Client: The target is ribosomal silencing factor RsfS from Chloroflexota: MLIIVVLKINNHLIDQIIEIAESKQASDLILLDVSPDCDFADLFIIMSAETKRQIKSILDDIMIELKKNGLDKRRVDGDNTLEWVVIDYGDLIVHIFDEKNREKYSIENVWGKSKEIVRIQ

The starting nanobody, numbered sequentially, is: QVQLQESGGGLVQAGGSLRLSCAVSGIIVSRSLVYWYRQAPGKQRELVAIIYGNGFTMYADSAKGRFTISRDNTKNTVYLQMDNLKPEDTAVYYCNARRKSDDYWGQGTQVTVSS

Structure prediction before any mutation:
Amino acid sequence: MLIIVVLKINNHLIDQIIEIAESKQASDLILLDVSPDCDFADLFIIMSAETKRQIKSILDDIMIELKKNGLDKRRVDGDNTLEWVVIDYGDLIVHIFDEKNREKYSIENVWGKSKEIVRIQ
Amino acid sequence: QVQLQESGGGLVQAGGSLRLSCAVSGIIVSRSLVYWYRQAPGKQRELVAIIYGNGFTMYADSAKGRFTISRDNTKNTVYLQMDNLKPEDTAVYYCNARRKSDDYWGQGTQVTVSS
Repeated sequence: MLIIVVLKINNHLIDQIIEIAESKQASDLILLDVSPDCDFADLFIIMSAETKRQIKSILDDIMIELKKNGLDKRRVDGDNTLEWVVIDYGDLIVHIFDEKNREKYSIENVWGKSKEIVRIQ
Repeated sequence: QVQLQESGGGLVQAGGSLRLSCAVSGIIVSRSLVYWYRQAPGKQRELVAIIYGNGFTMYADSAKGRFTISRDNTKNTVYLQMDNLKPEDTAVYYCNARRKSDDYWGQGTQVTVSS
């Protein structure tokens, strides 16, 4: 009921994030429903990129496009190093890793009850 | 009613160790996302470490190998163990506890590392 309405409102923005990531050649993108495991968020989007320039481009385009659609970030971390960037949208947290940190942490694998909704190589 | 209180800062010589504590009341740390940040004079606040509700941890590169974030659920407290401290680690250290709709900050604790 309320959850379904919230998910429908967010699906367009999630699709836009995925489209931005794909257009900028992000890899190993996962949309993960973490709500069974935690109280701090509903969804993670997790992706990898090869270069700092690519990470910056993805980060900026996501923030610009979502803001045009009325959703501003609550906070962003890691934008000064561009090795692991976290964009906090409240119910949704976006993680952009360089390849070394993606492999090191394997963050998608630590959520035992979570459900992968989308996976894109 | 949510309160975060950092402690354990102080003056320490290079190569030394400190353990910071973030005592939390009003929310349950094992169901929250908890960060340690630091901010040196004239610099932007930077992320140091994260501990997730499920116990998973992540570290900024500047902290990797020297700092360990941990949690004691019975005390509702998050820790930052800082080893092999360097003058570059001098900063005010803040904890932040994050829930879905809310996030809460402590007042910070000063860490000063002398050479």

Consultant: All structures and effects of sequence changes here are inferred from computed models, not measured.

Client: What happens with glutamine in place of the binder's Asn96, valine in place of Arg98 and glutamine in place of Lys100?

Consultant: Predicted affinity falls sharply. In the reference, these CDR3 residues supply a hydrogen bond to target Arg75 and salt bridges to target Asp88 and Asp42, respectively. Losing the positive charges may hurt, but the candidate has no reliable pose to examine.

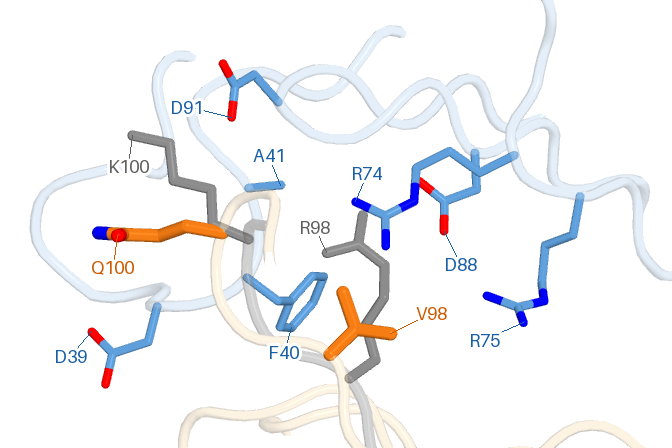
Glutamine in place of Lys100 and valine in place of Arg98 near target Phe40 and Asp88, with old side chains gray, new ones orange and target residues blue. The close-ups each come from a single predicted structure, whose polar contacts are dashed; a bond that most other predictions lack is treated as absent in the text.

Client: And asparagine in place of Met58?

Consultant: Computed binding goes far down. This CDR2 methionine lies against target Trp84, Phe97 and Tyr105. A shorter, polar side chain probably suits that aromatic patch poorly, though its placement is uncertain.

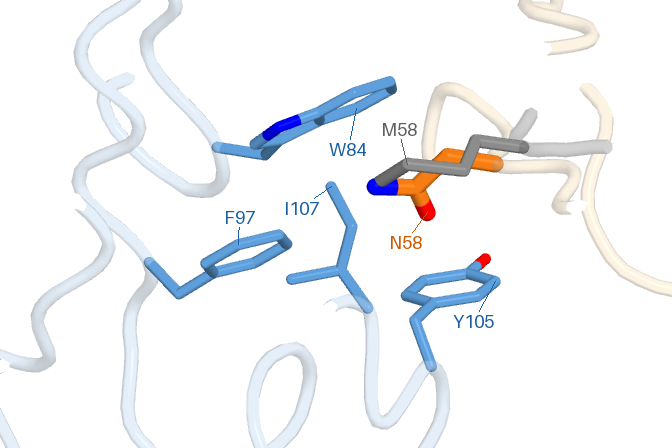
Asparagine in place of Met58, with target Trp84, Phe97 and Tyr105.

Client: What about methionine in place of Phe56, phenylalanine in place of Tyr59 and isoleucine in place of Asp103?

Consultant: The predicted effect is strongly negative. Binder residue 56 keeps target Ile107 but trades Tyr105 and Val110 for Trp84. Residue 59 loses its backbone hydrogen bond to target Tyr105, and residue 103 its salt bridge to target Arg75. Any of these could contribute.

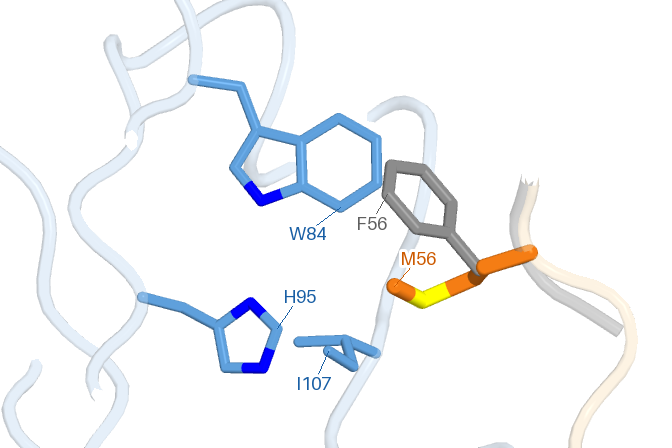
Methionine in place of Phe56 near target Trp84 and Ile107, with the old binder laid onto the new pose.

Client: Phenylalanine in place of Leu33, isoleucine in place of Tyr59 and lysine in place of Arg99?

Consultant: This candidate is predicted to bind far more weakly. Leu33, in CDR1, rests against target Phe40, where a larger ring might crowd it, while the binder's Arg99 only grazes the target. Without a dependable pose, the cause stays open.

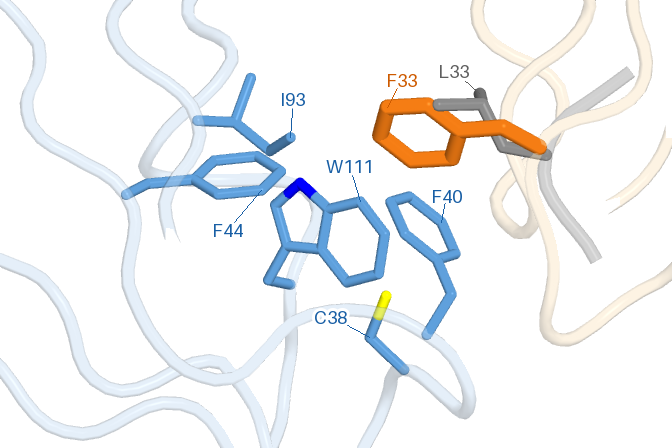
Phenylalanine in place of Leu33, with target Phe40 and Ile93.

Client: Threonine in place of Arg31, methionine in place of Leu33 and tyrosine in place of Arg98?

Consultant: Predicted affinity is much lower. Binder Met33 adds contact with target Ile93, but Thr31 cannot keep the salt bridge to target Asp39. Tyr98 replaces a salt bridge to target Asp88 with a hydrogen bond and loses the backbone of target Phe40 and Gly90. The lost charge pairing plausibly outweighs the added contact.

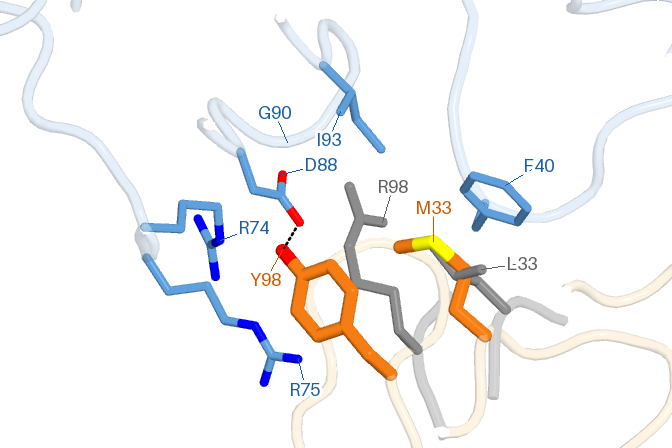
Tyrosine in place of Arg98 and methionine in place of Leu33, with target Phe40, Asp88 and Ile93.

Client: Isoleucine in place of Val34, lysine in place of Arg98 and glycine in place of Arg99?

Consultant: Computed binding goes up, making this the reference. Binder Lys98 retains the bonds to target Asp88, Phe40 and Gly90, adds contact with Ile93, and no longer sits near the like charge of Arg75. Binder Gly99 forms a backbone hydrogen bond to target Arg74, while Ile34 makes no lasting contact. CDR3 may fit better, though the substitutions share the credit.

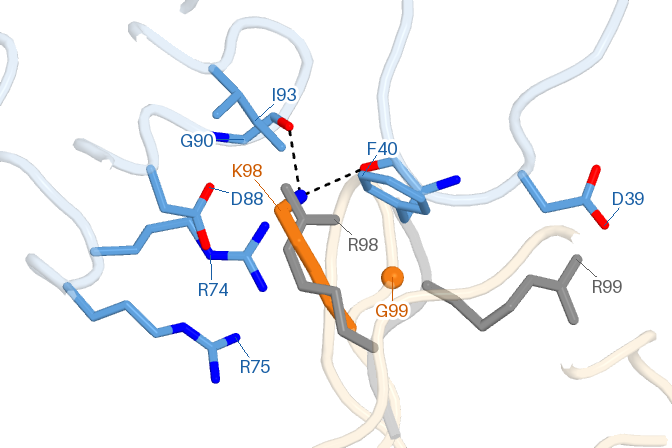
Lysine in place of Arg98 and glycine in place of Arg99, with target Phe40, Arg74 and Asp88.

Client: Phenylalanine in place of Ser32, glutamate in place of Leu33 and leucine in place of Lys98?

Consultant: Predicted affinity falls steeply, and no trustworthy pose emerges. Leucine cannot reproduce the lysine's salt bridge to target Asp88, and the other substitutions put bulk and charge where the reference meets target Phe40. Any could be responsible.

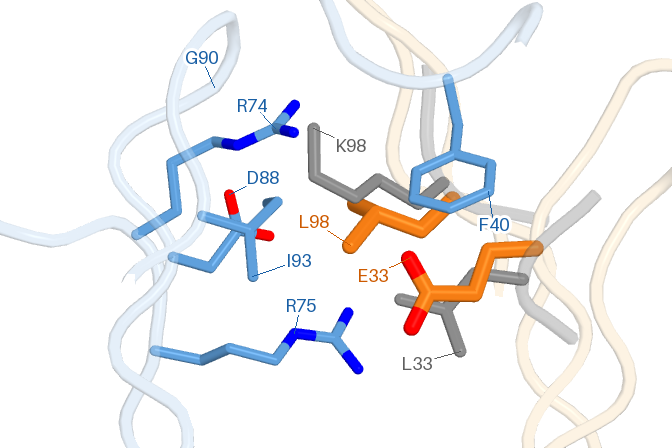
Leucine in place of Lys98 and glutamate in place of Leu33, with target Phe40 and Asp88.

Client: Tyrosine in place of Leu33, glutamine in place of Tyr52 and leucine in place of Asp103?

Consultant: The predicted effect is large and negative. Binder Tyr33 reaches target Ile93, while residue 52 leaves target Trp84 to hydrogen-bond with Trp111. Binder Leu103 touches target Arg75 but forfeits the salt bridges to it and Arg74, a plausible part of the cost.

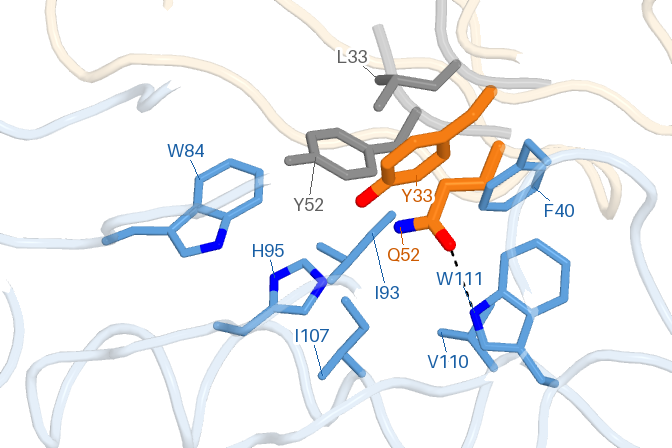
Glutamine in place of Tyr52 and tyrosine in place of Leu33, with target Phe40, Trp84 and Trp111.

Client: Aspartate in place of Phe56?

Consultant: Computed binding goes down. The CDR2 phenylalanine touches target Trp84, Tyr105 and Val110; aspartate keeps only Val110, and the pose shifts. A negative charge is probably unwelcome beside this largely nonpolar surface.

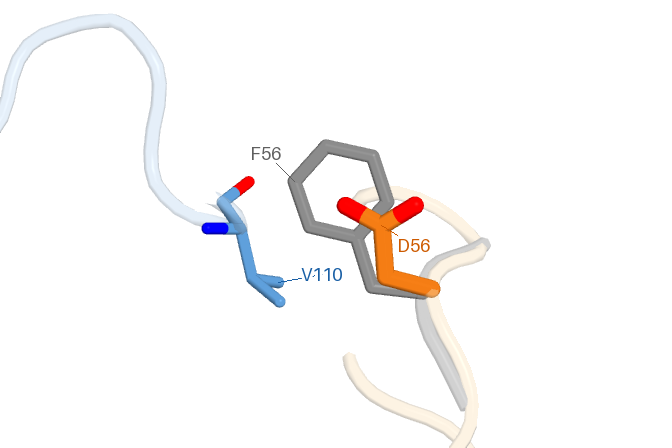
Aspartate in place of Phe56 near target Val110, with the old binder laid onto the new pose.

Client: Leucine in place of Ile28, serine in place of Arg31 and glycine in place of Asp103?

Consultant: Predicted affinity is far lower. Binder Ile28 hardly meets the target, but Arg31 pairs with target Asp37 and Asp39, and Asp103 with target Arg74 and Arg75. Removing those charges may explain it, although the new pose is too uncertain to tell.

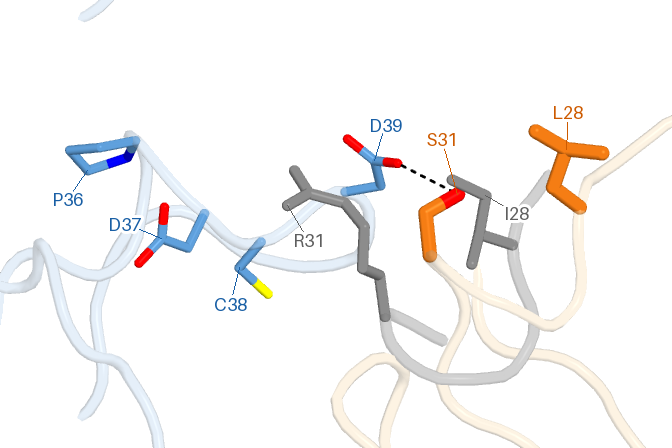
Serine in place of Arg31 and leucine in place of Ile28, with target Asp37 and Asp39.

Client: Glycine in place of Phe56?

Consultant: This candidate is predicted to bind more tightly and becomes the reference. Glycine only brushes target Trp84 and Tyr105, but binder Asn54 now settles against target Tyr105 and Ile107. Removing the ring may let CDR2 sit closer, which suggests that aspartate's problem is its own side chain. The gain comes despite binder Arg31 losing its salt bridge to target Asp39.

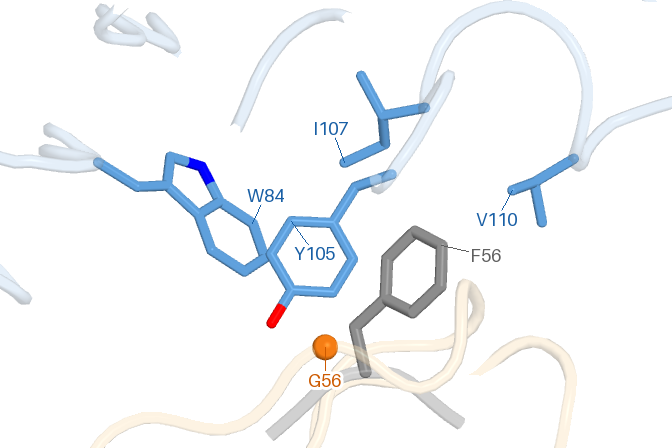
Glycine in place of Phe56, with target Trp84, Tyr105 and Ile107.

Client: Threonine in place of Ile28?

Consultant: Predicted affinity is essentially unchanged, so the reference stays. Neither side chain at this CDR1 position makes steady contact with the target, which probably explains the tolerance.

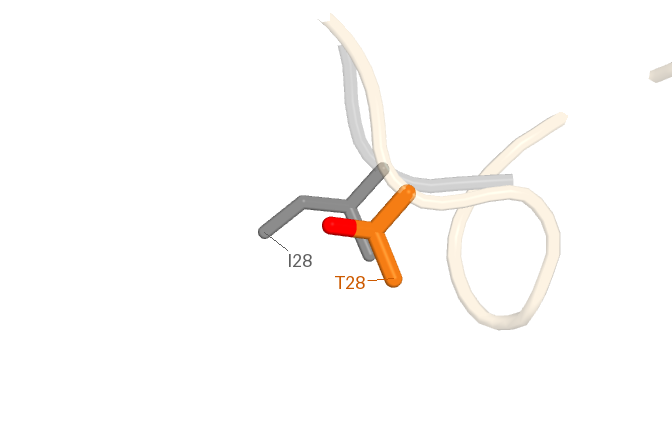
Threonine in place of Ile28, with no target residue close enough to draw.

Client: Tyrosine in place of Arg31, tyrosine in place of Leu33 and aspartate in place of Tyr35?

Consultant: Computed binding drops a long way. Binder residue 31 stays peripheral, and Tyr33 adds a hydrogen bond to target His95. Asp35 forms a salt bridge with target Arg75 but gives up tyrosine's hydrogen bonding and packing with Arg75 and Asp77. Binder Lys98 also loses its bonds to the target backbone, so the disruption seems to spread into CDR3.

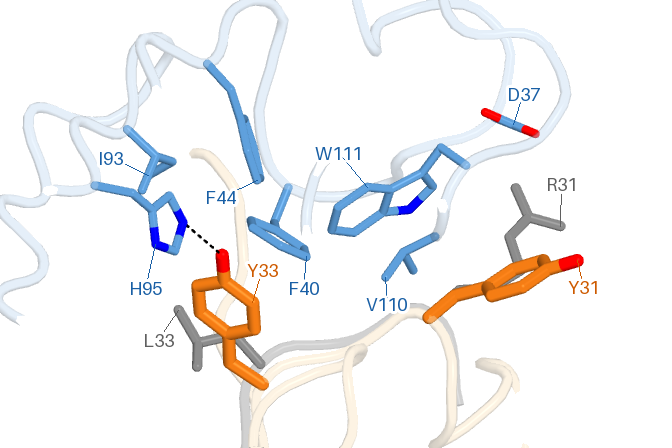
Tyrosine in place of both Leu33 and Arg31, with target Asp37, Phe40 and His95.

Client: Glutamine in place of Tyr59, methionine in place of Lys98 and tyrosine in place of Asp103?

Consultant: Predicted affinity falls heavily. Binder residue 59 loses its backbone hydrogen bond to target Asn80. Met98 still touches target Phe40 and Asp88 but without lysine's polar bonds, and Tyr103 cannot pair charges with target Arg74 and Arg75. Their separate costs are unclear.

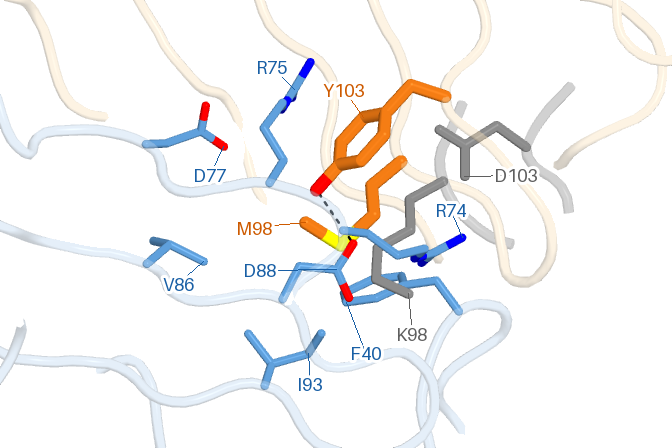
Methionine in place of Lys98 and tyrosine in place of Asp103, with target Arg74, Arg75 and Asp88.

Client: And tyrosine in place of Asp103 alone?

Consultant: The predicted effect is again strongly negative. Tyrosine lies against target Arg75 and hydrogen-bonds to target Asp88, but this apparently cannot replace the salt bridges to Arg74 and Arg75. That fits the decline of every candidate lacking this aspartate.

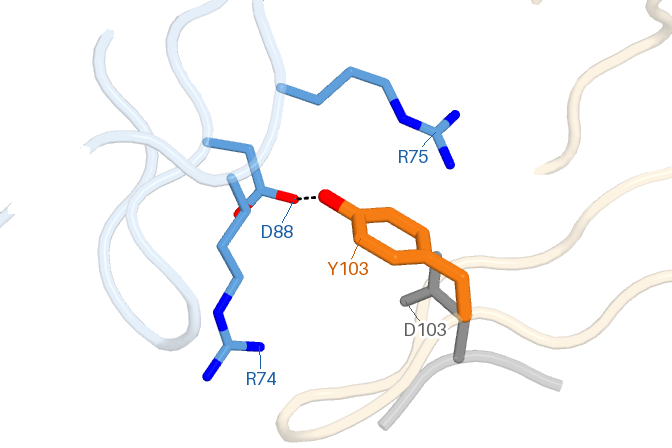
Tyrosine in place of Asp103, with target Arg74, Arg75 and Asp88.

Client: Lysine in place of Arg31?

Consultant: Computed binding holds about level, and the reference stands. Where arginine skims the target, lysine gains a salt bridge to target Asp37 and contact with Trp111. Such contacts at the interface edge may be worth little.

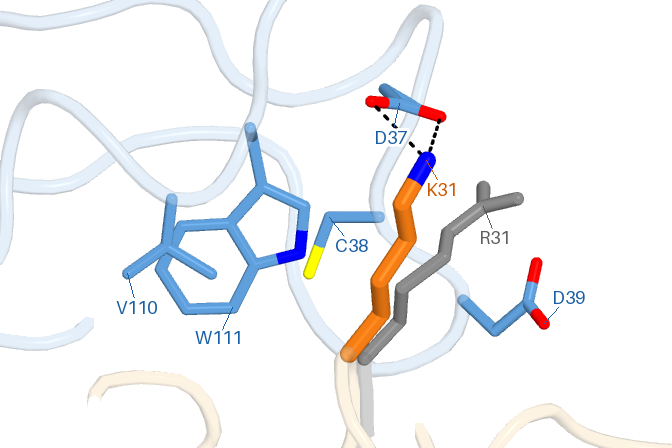
Lysine in place of Arg31, with target Asp37 and Trp111.

Client: Glutamine in place of Leu33?

Consultant: Predicted affinity rises, and this becomes the reference. Glutamine rests against target Phe40 as leucine does, while binder Tyr52 gains packing against target Asp77. The contacts do not clearly explain the gain.

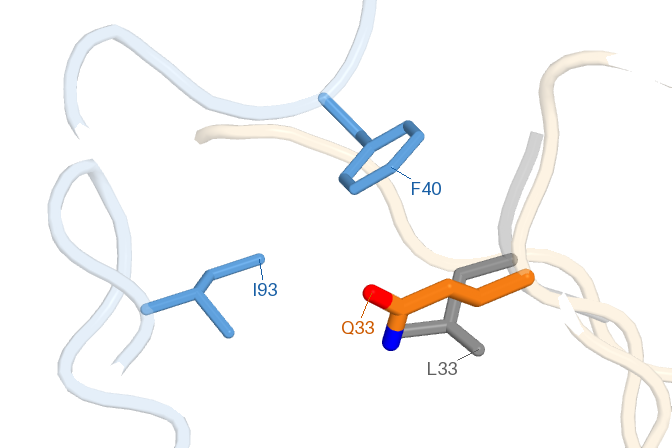
Glutamine in place of Leu33, with target Phe40 and Ile93.

Client: Which design is best overall?

Consultant: That last candidate, which is predicted to bind far more tightly than the start. It carries forward Gln33, Ile34, Gly56, Lys98 and Gly99: QVQLQESGGGLVQAGGSLRLSCAVSGIIVSRSQIYWYRQAPGKQRELVAIIYGNGGTMYADSAKGRFTISRDNTKNTVYLQMDNLKPEDTAVYYCNAKGKSDDYWGQGTQVTVSS

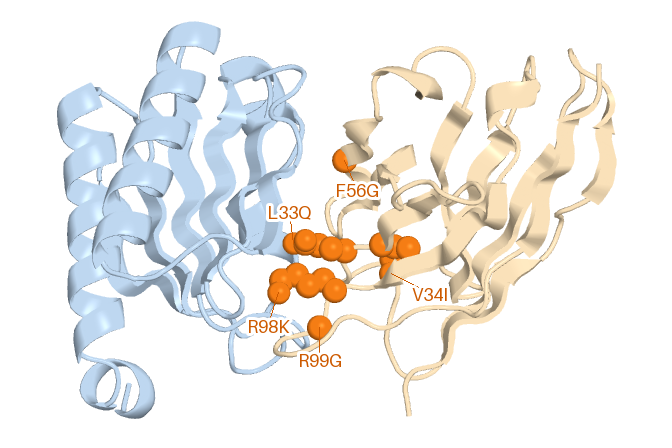
The final complex, target pale blue and binder pale orange, with side chains that differ from the start as orange spheres.

Client: What does this target want from a binder?

Consultant: The predictions favor complementary charges in CDR3: Lys98 facing target Asp88 and the nearby backbone, Lys100 facing target Asp42, and Asp103 facing target Arg74 and Arg75. They also favor glutamine at binder position 33, beside target Phe40, and glycine at 56. Binder Tyr35 and Tyr52 supply rings and hydrogen bonds around target Asp77, though neither is tested alone, and Met58 provides a nonpolar partner for target Trp84.

Positions 28 and 31 tolerate threonine and lysine, respectively. The predictions argue against aspartate at 56, a short polar residue at 58 and removing the charge at 103. Uncharged residues at 98 and aromatic ones at 33 also look unfavorable, though that evidence comes only from combined substitutions.